Scientist: The target is a polymerase beta nucleotidyltransferase domain-containing protein from Thermoprotei, and the binder is a nanobody. Residues are numbered sequentially along each chain.
Target sequence: MASARWCPLSEVETFRRLVKERLGSRVLVLTLFGSRAEGRSTAASDVDVAVLPAGGGVEERLALACDVAELASRAFGVPEDRVDIVFLDDESLPIELLFKAVAKGVLIYCRDAELYRDLRLRVTSEYLDFRVFKEKLGLTQAYLRALRRDLVGEGRGAAKGH
Starting nanobody: QVQLVESGGGLVQAGGSLRLSCGASGTDSIPRYMGWYRQASGKQRELVASIIRNGMKLYADSVKGRFTISRDNAKNTVYLQMNSLKPEDTAVYYCKARVGSLDDRYDYWGQGTQVTVSS

Folding the sequences together gives this model.
């Protein structure tokens, strides 16, 4: 962390400080993702935050979500309704979102650097496997379109699209 | 002073539906969260559903898929649509609102509304 003296902190560094000071015992991993993590944000952009809680039930998730929203609002100068929060252990998260949040995201806090590194590696591997599966399915669909054209009438256009 | 007024409770047969509402007055800002707790006779009060200021919704596992929370931001009012009700949903349902900042938080509770689900 930069010196606490007369150095203004960026919004991200302010968020890192606030999360560490106020939430450190309650989270294992917290990342910033989306447009603000990717350097393409505007003043109107949402603040997208992903959280891996240290524990607790639904009531702790509620309290944690409220506190994260407030800290992000303070750090980025946005209303709380511009702060979107996902929990990394939510089984309904699409792998694309998990990859965006973990592998493409900016690390704000982690309790254990090796835990975060291993998480990134696993999510990246699973995402790449998913991408290969999607490409194979796309090739199958292109084959089926070409097959239908052959059975209905002669023609072999370039049916493979994106 | 924030005041919470619940309505919509009552008696319903198993499999039926009820809609609870809770209006918050005495504040100009949207509470940090609003939600519903319930307390069955002889049991501790438990969280049922909540919606936080940013719109995120959280549900107890026992009600997921059956209950839906929603909010009217203009009126600081939250609604709990309760479908496929079971006798074990019988309880007094309390509205809760949390206002203030992370450093200076205040919780307010409604008076409660009875929900009774008969078999």
């Amino acid at each position: 962390m930069a010196s606490a003296r007369w150095c203004p902190l960026s919004e991200v560094e302010t968020f890192r400080r606030l999360v560490k000071e106020r939430l450190g015992s309650r989270v294992l991993v917290l990342t910033l993702f989306g447009s603000r993590a990717e350097g393409r944000s505007t003043a109107a952009s949402d603040v997208d935050v992903a959280v891996l809680p240290a524990g607790g039930g639904v009531e702790e998730r509620l309290a944690l979500a409220c506190d994260v929203a407030e800290l992000a609002s303070r750090a980025f100068g946005v209303p709380e309704d511009r702060v979107d929060i996902v929990f990394l252990d939510d089984e309904s998260l699409p792998i694309e979102l998990l990859f965006k949040a973990v592998a493409k995201g900016v690390l704000i806090y982690c309790r254990d650097a090796e835990l975060y590194r291993d998480l990134r590696l696993r999510v990246t591997s699973e995402y790449l496997d998913f991408r290969v599966f999607k490409e194979k399915l796309g090739l199958t669909q292109a084959y089926l379109r070409a097959l239908r054209r052959d059975l209905v009438g002669e023609g072999r256009g370039a049916a493979k699209g994106h | 002073q924030v005041q919470l007024v619940e309505s919509g409770g009552g008696l319903v047969q198993a499999g039926g539906s009820l809609r609870l509402s809770c209006g918050a007055s005495g504040t100009d800002s949207i509470p940090r969260y609003m939600g519903w707790y319930r307390q069955a006779s002889g049991k501790q009060r438990e969280l049922v559903a909540s919606i936080i200021r940013n719109g995120m919704k959280l549900y107890a596992d026992s009600v997921k898929g059956r209950f839906t929370i929603s909010r009217d931001n203009a009126k600081n009012t939250v609604y709990l649509q309760m479908n496929s009700l079971k006798p074990e949903d019988t309880a007094v349902y309390y509205c809760k609102a949390r206002v203030g900042s992370l450093d200076d938080r205040y919780d307010y509770w409604g008076q409660g509304t009875q929900v009774t689900v008969s078999s």
How does the starting design sit?

Colleague: It sits across target helices and the edge of a strand region. In CDR1, binder R32 forms salt bridges with target E70 and E80, and Y33 packs on L62 and C66. In CDR2, I52 packs on A65 and C66, R53 pairs with E80, M56 reaches I85 and F87, and L58 covers R61 and L62. In CDR3, L102 packs on R22, D67 and L71, while D103 pairs with R22 and R74 and R105 with D67. Framework residues Y37 and L47 add contacts around E59. All of this, structures and rankings alike, is a structure model's prediction; no assay has measured any of it.

Scientist: Start with S50N in CDR2 plus D103R in CDR3. Any binding benefit?

Colleague: None predicted. The pair is a liability, so the template stays. N50 still packs on target L62, as S50 does. At 103, the aspartate's salt bridges with target R22 and R74 disappear, and R103 finds no steady partner. Putting a positive charge near two arginines probably hurts, though the pair doesn't isolate it.

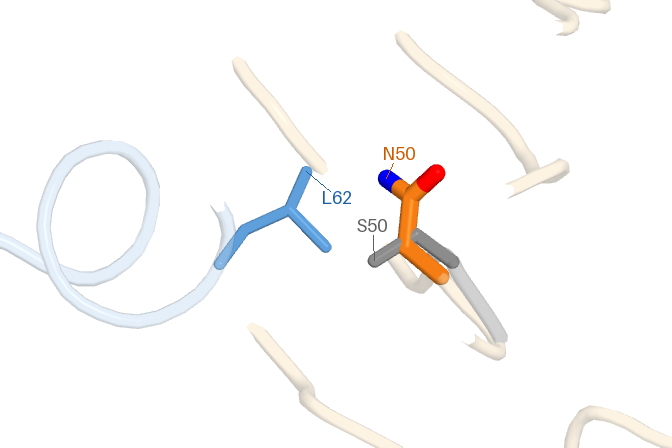
Close-up of S50N, with the old side chain in gray, the new one in orange and target residue L62 in blue. The close-ups each come from a single predicted structure, whose polar contacts are dashed; only those that persist from model to model count as bonds in the text.

Scientist: Next, I52N and R53Y, neighbors in CDR2. Would that variant be a stronger or a weaker candidate for binding the target?

Colleague: Much weaker, by prediction, and the template is unchanged. I52 packs on target A65 and C66, and R53 pairs with E80. With both replaced, the model can't settle on a clear placement for the binder, so there are no new contacts to read. Losing a greasy side chain and a positive charge together is a plausible cause, but the two can't be separated.

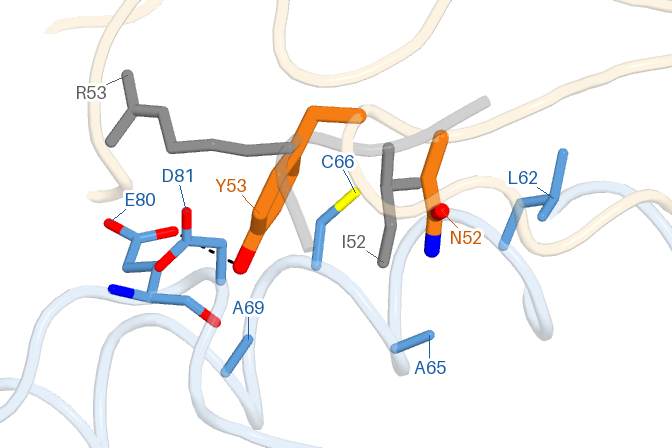
Close-up of I52N and R53Y, with target residues including A65, C66 and E80.

Scientist: Is S101T, in CDR3, an upgrade?

Colleague: No, more of a sidegrade in the predictions, and it isn't carried forward. S101 only grazes target E70 and R74; T101 grazes E70 alone. The substitution adds one small methyl group at a spot with little contact, which probably explains why so little changes.

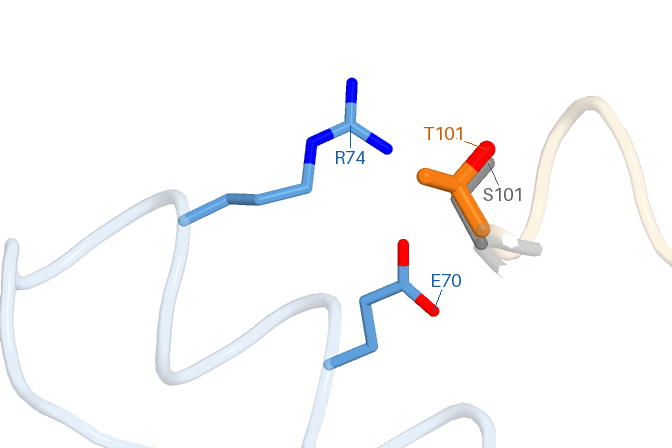
Close-up of S101T beside target residues E70 and R74.

Scientist: What about R53V with N54W in CDR2? Any binding benefit?

Colleague: No, a predicted liability, and the template stands. V53 loses the salt bridge with target E80 and touches nothing steadily. N54 gives up its hydrogen bond to the backbone of V83, while W54 packs on C66, A69, E80 and D81. Nearby, M56 trades F87 for A65, and L47 leaves L62. The tryptophan's extra packing apparently doesn't repay the lost polar contacts and the shifts around it.

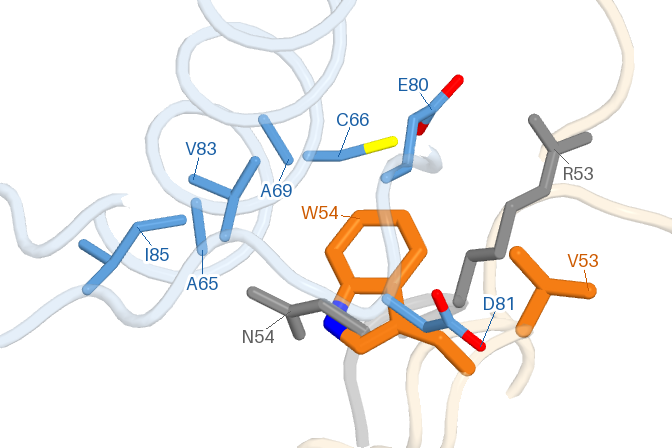
Close-up of R53V and N54W, with target residues including C66, A69, E80 and V83.

Scientist: Now R32Y in CDR1 with N54D in CDR2. Stronger or weaker?

Colleague: Far weaker, it seems from the modelling, so neither substitution is kept. R32 pairs with target E70 and E80 and also hydrogen-bonds to the backbone of C66; N54 bonds to the backbone of V83. The variant has no placement the model trusts. Tyrosine can't replace arginine's positive charge, and D54 adds a negative one near an acidic patch, so either could contribute.

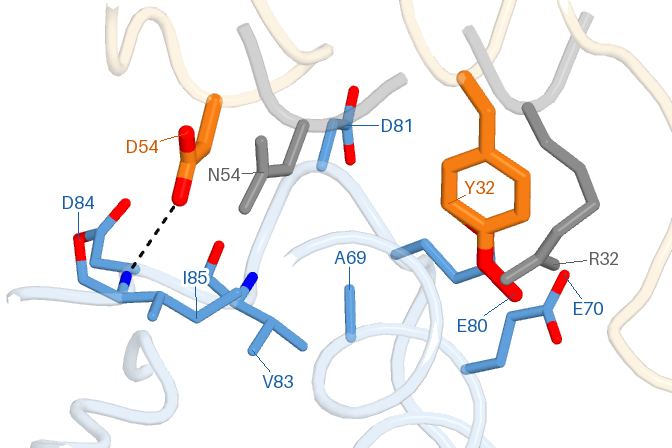
Close-up of R32Y and N54D, with target residues including E70, E80, D81 and V83.

Scientist: Is Y59W in CDR2, together with L102Y in CDR3, an upgrade?

Colleague: No, a predicted downgrade, and the template remains. W59 grazes target V58 just as Y59 does. Y102 keeps the packing on R22, D67 and L71 and the backbone hydrogen bond to E70, and even adds a hydrogen bond to R22. On contacts alone this looks fine, so they don't explain the loss.

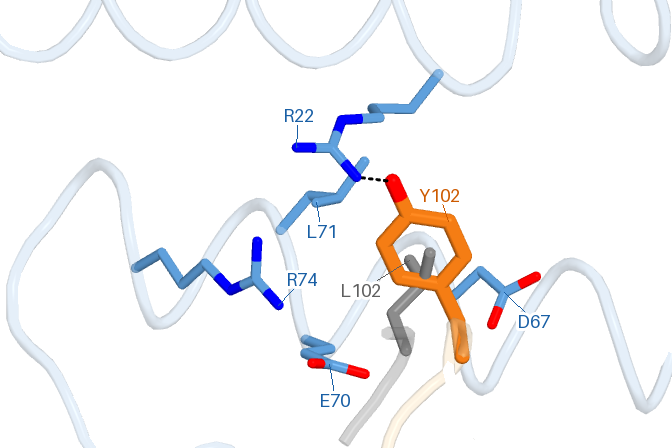
Close-up of L102Y, with target residues R22, D67, E70, L71 and R74.

Scientist: Take Y33F in CDR1 with R53N in CDR2. Any binding benefit?

Colleague: No benefit and no harm predicted; the template is retained. F33 still packs on target L62 but loses C66. N53 swaps the salt bridge with E80 for a hydrogen bond to the same residue. N54 also gains packing on A69, while L58 loses R61. Keeping a polar partner for E80 may soften the loss of charge, though the pair hides what each change does alone.

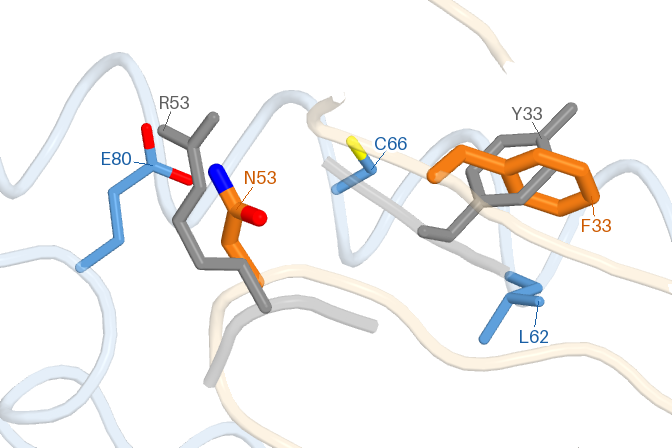
Close-up of Y33F and R53N, with target residues L62, C66 and E80.

Scientist: Back to position 101, this time S101Y alone. Stronger or weaker?

Colleague: Far weaker, on the predictions, so S101 stays. The serine merely brushes target E70 and R74, yet with Y101 the model finds no reliable arrangement. As this is the only substitution, the harm belongs to it. The likeliest reason is size: a large aromatic ring where a small side chain sits.

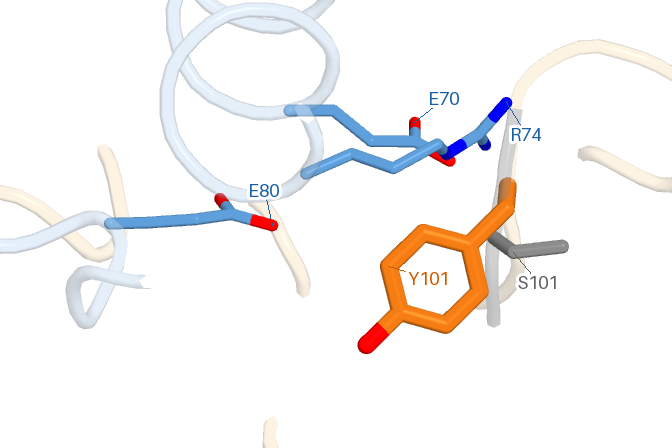
Close-up of S101Y, with target residues E70, R74 and E80.

Scientist: R32D in CDR1 and D103Q in CDR3. Is that an upgrade?

Colleague: No, a downgrade as modelled, and the template holds. D32 packs on target C66 but loses the salt bridges with E70 and E80, and Q103 loses those with R22 and R74. Y33 gains a hydrogen bond to E59, and K96 a salt bridge with it, but L102's backbone bond to E70 goes. An acid facing acids at 32 is probably unfavorable; so is losing the charge at 103.

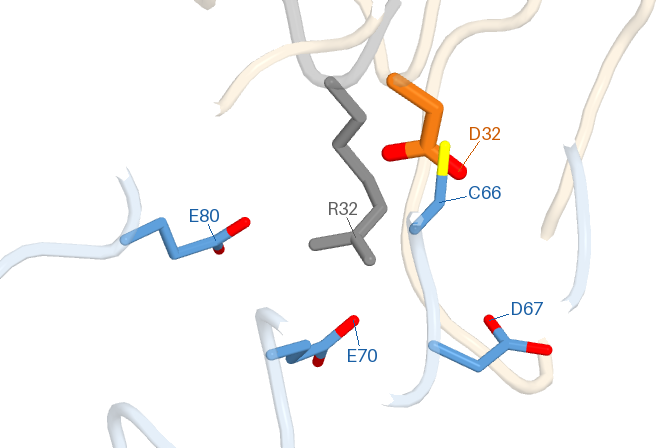
Close-up of R32D, with target residues C66, D67, E70 and E80.

Scientist: L102I, in CDR3, by itself. Any binding benefit?

Colleague: Yes, a predicted benefit, and I102 enters the template. It keeps the leucine's packing on target R22, D67 and L71 and the backbone hydrogen bond to E70, and now packs on E70 too. Leucine and isoleucine are equally greasy and the same size, so the branched shape probably fits slightly more snugly. One blemish is that R105 comes near R26, a like charge.

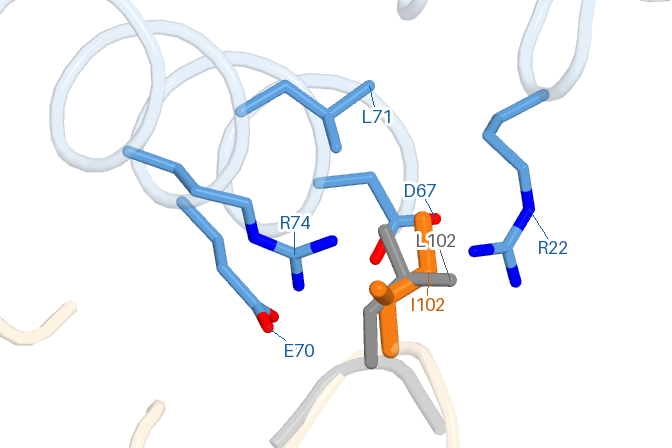
Close-up of L102I, with target residues R22, D67, E70, L71 and R74.

Scientist: On that new template, S101T with I102V. Stronger or weaker?

Colleague: Neither; the two are predicted to be equivalent, and the template keeps S101 and I102. V102 retains every contact I102 makes, and T101 packs on target E70 more firmly than the serine. Elsewhere I52 gains L62 and M56 gains A65, but Y33 loses C66 and L47 loses V58 and L62. Valine is also branched, only smaller, which fits its holding the same contacts.

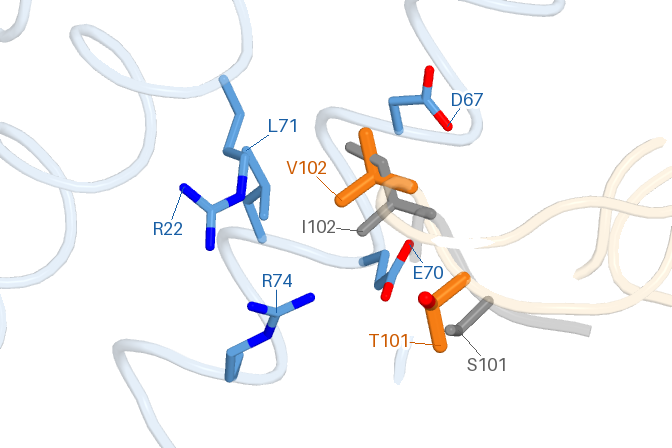
Close-up of S101T and I102V, with target residues R22, D67, E70, L71 and R74.

Scientist: Is Y33F in CDR1 with S101L in CDR3 an upgrade?

Colleague: No, a severe downgrade by prediction, so the template doesn't move. F33 keeps target C66 but loses L62, and L101 packs on E70, where S101 only grazes it. Those contacts don't account for so large a drop. Y33F also appears in the earlier neutral pair with R53N, so suspicion leans toward L101, but nothing here isolates it.

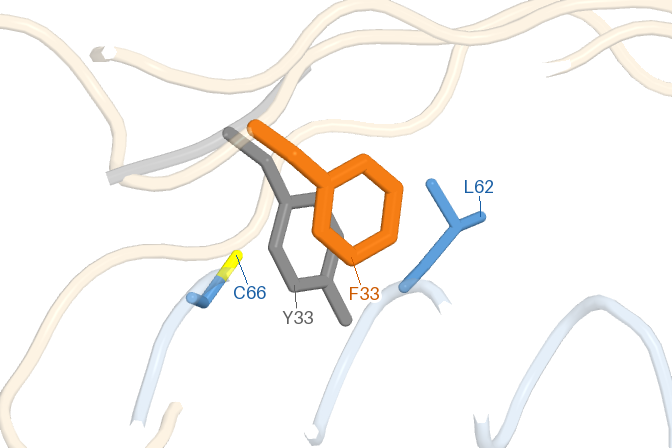
Close-up of Y33F beside target residues L62 and C66.

Scientist: M56F and L58P, both in CDR2. Any binding benefit?

Colleague: Neither benefit nor harm, as predicted, and the template is unchanged. F56 still packs on target F87 but exchanges I85 for A65. P58 keeps L62 and gives up V58 and R61, while N54 gains D81. The smaller proline covers less of the surface; whether F56 offsets that can't be told from the pair.

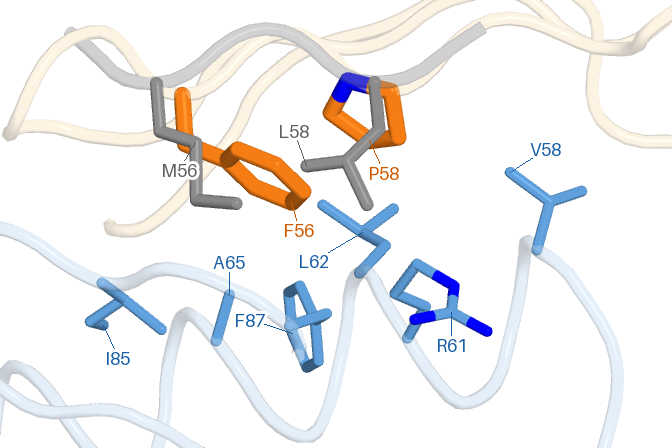
Close-up of M56F and L58P, with target residues including L62, A65, I85 and F87.

Scientist: R53I alone, in CDR2. Stronger or weaker?

Colleague: Neither, it seems; the prediction is about level, and R53 stays. I53 still packs on target E80 but without the salt bridge. R32 now packs on E80 as well, I52 gains L62 and N54 gains D81. Against that, Y33 loses C66, and L47 loses V58 and L62. The nearby gains may roughly offset the missing charge pair.

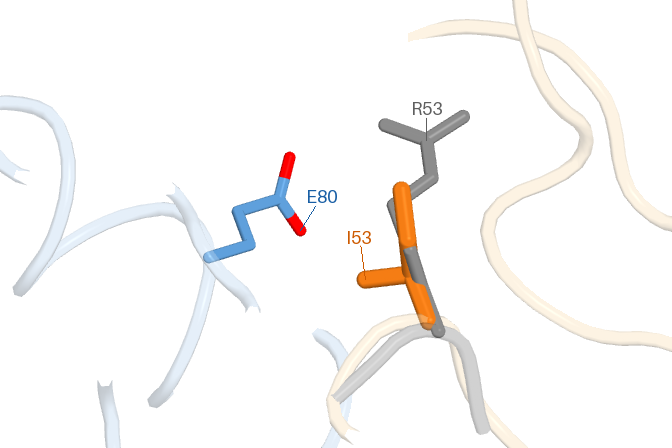
Close-up of R53I beside target residue E80.

Scientist: Y33K in CDR1 with I102Y in CDR3. Is it an upgrade?

Colleague: No, a steep downgrade in the predictions, and neither is adopted. Y33 packs on target L62 and C66, and I102 on R22, D67, E70 and L71. With both changed, the model has no dependable pose. A charged lysine suits a greasy contact poorly, which may contribute, but Y102 could matter just as much.

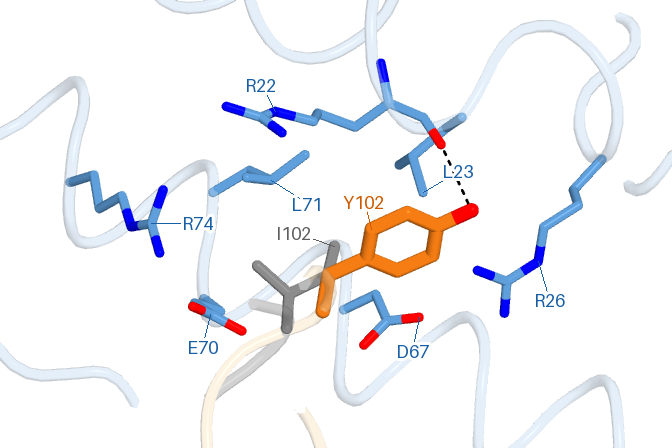
Close-up of I102Y, with target residues including R22, D67, E70 and L71.

Scientist: L58F in CDR2 with S101T in CDR3. Any binding benefit?

Colleague: Yes, a predicted benefit, and both substitutions join the template. F58 keeps L58's packing on target V58, R61 and L62 and extends it to A65 and F87. T101 still only grazes E70. The larger aromatic ring covering more greasy surface is the likely reason, and S101T is neutral alone on the original template, but L58F isn't tested by itself.

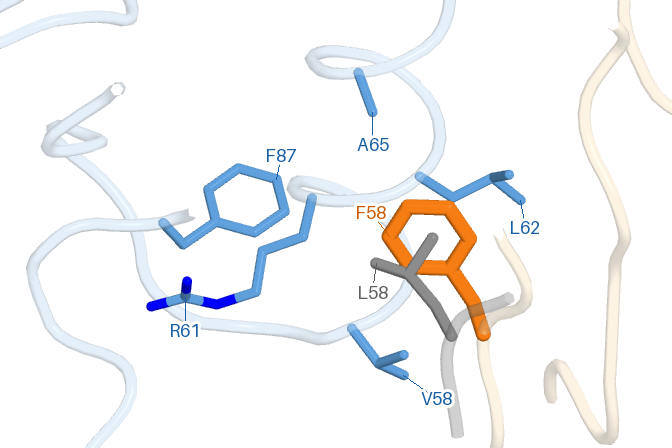
Close-up of L58F, with target residues V58, R61, L62, A65 and F87.

Scientist: Then R53I again, now on this template. Stronger or weaker?

Colleague: Weaker, it seems from the model, so R53 is kept. I53 packs on target E80 without the salt bridge, and R32 packs there too. Y33 loses C66, and L47 loses V58 and L62. Losing the charge pair probably costs something, yet similar losses accompany the level result on the previous template, so the contacts don't say why this one is worse.

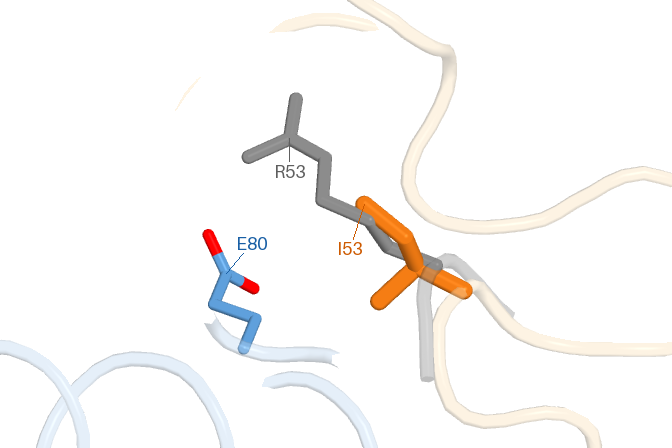
Close-up of R53I beside target residue E80, on the template carrying F58 and T101.

Scientist: So which design ends up best?

Colleague: The template carrying L58F, S101T and L102I, predicted to be far better than the starting design, with a confidently modelled interface.
Best design: QVQLVESGGGLVQAGGSLRLSCGASGTDSIPRYMGWYRQASGKQRELVASIIRNGMKFYADSVKGRFTISRDNAKNTVYLQMNSLKPEDTAVYYCKARVGTIDDRYDYWGQGTQVTVSS

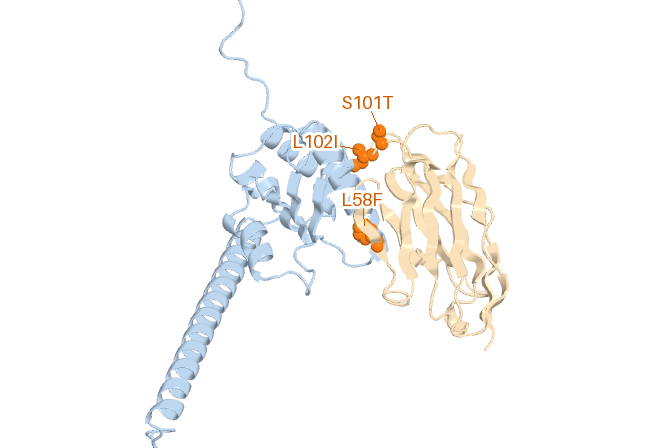
The whole final complex, with the target in pale blue, the binder in pale orange and the side chains that differ from the start as orange spheres.

Scientist: What does this target want from a binder?

Colleague: The predictions favor greasy side chains over the target's L62, A65 and F87, flanked by charges that match. At 58, a large aromatic looks best, though F58 arrives with T101. At 102, isoleucine beats leucine on its own, valine holds level in a pair, and tyrosine sits in two losing pairs. Position 101 should stay small: threonine is tolerated, tyrosine alone is ruinous, and leucine appears in a pair that does badly.

For charge, keep arginine at 32 and 53, facing E70 and E80, and aspartate at 103, facing R22 and R74. The case for 53 is mixed, since isoleucine is level on one template and worse on the next, and asparagine is level in a pair. Changes at 32 and 103 always come with partners and always lose. At 33, an aromatic is the safer choice; lysine fails, but only alongside Y102. I52 and N54 are best left alone, because every pair that alters them does worse, though none shows which member is to blame. Above all, avoid acids facing E70 and E80, positive charge facing R22 and R74, and bulk at 101.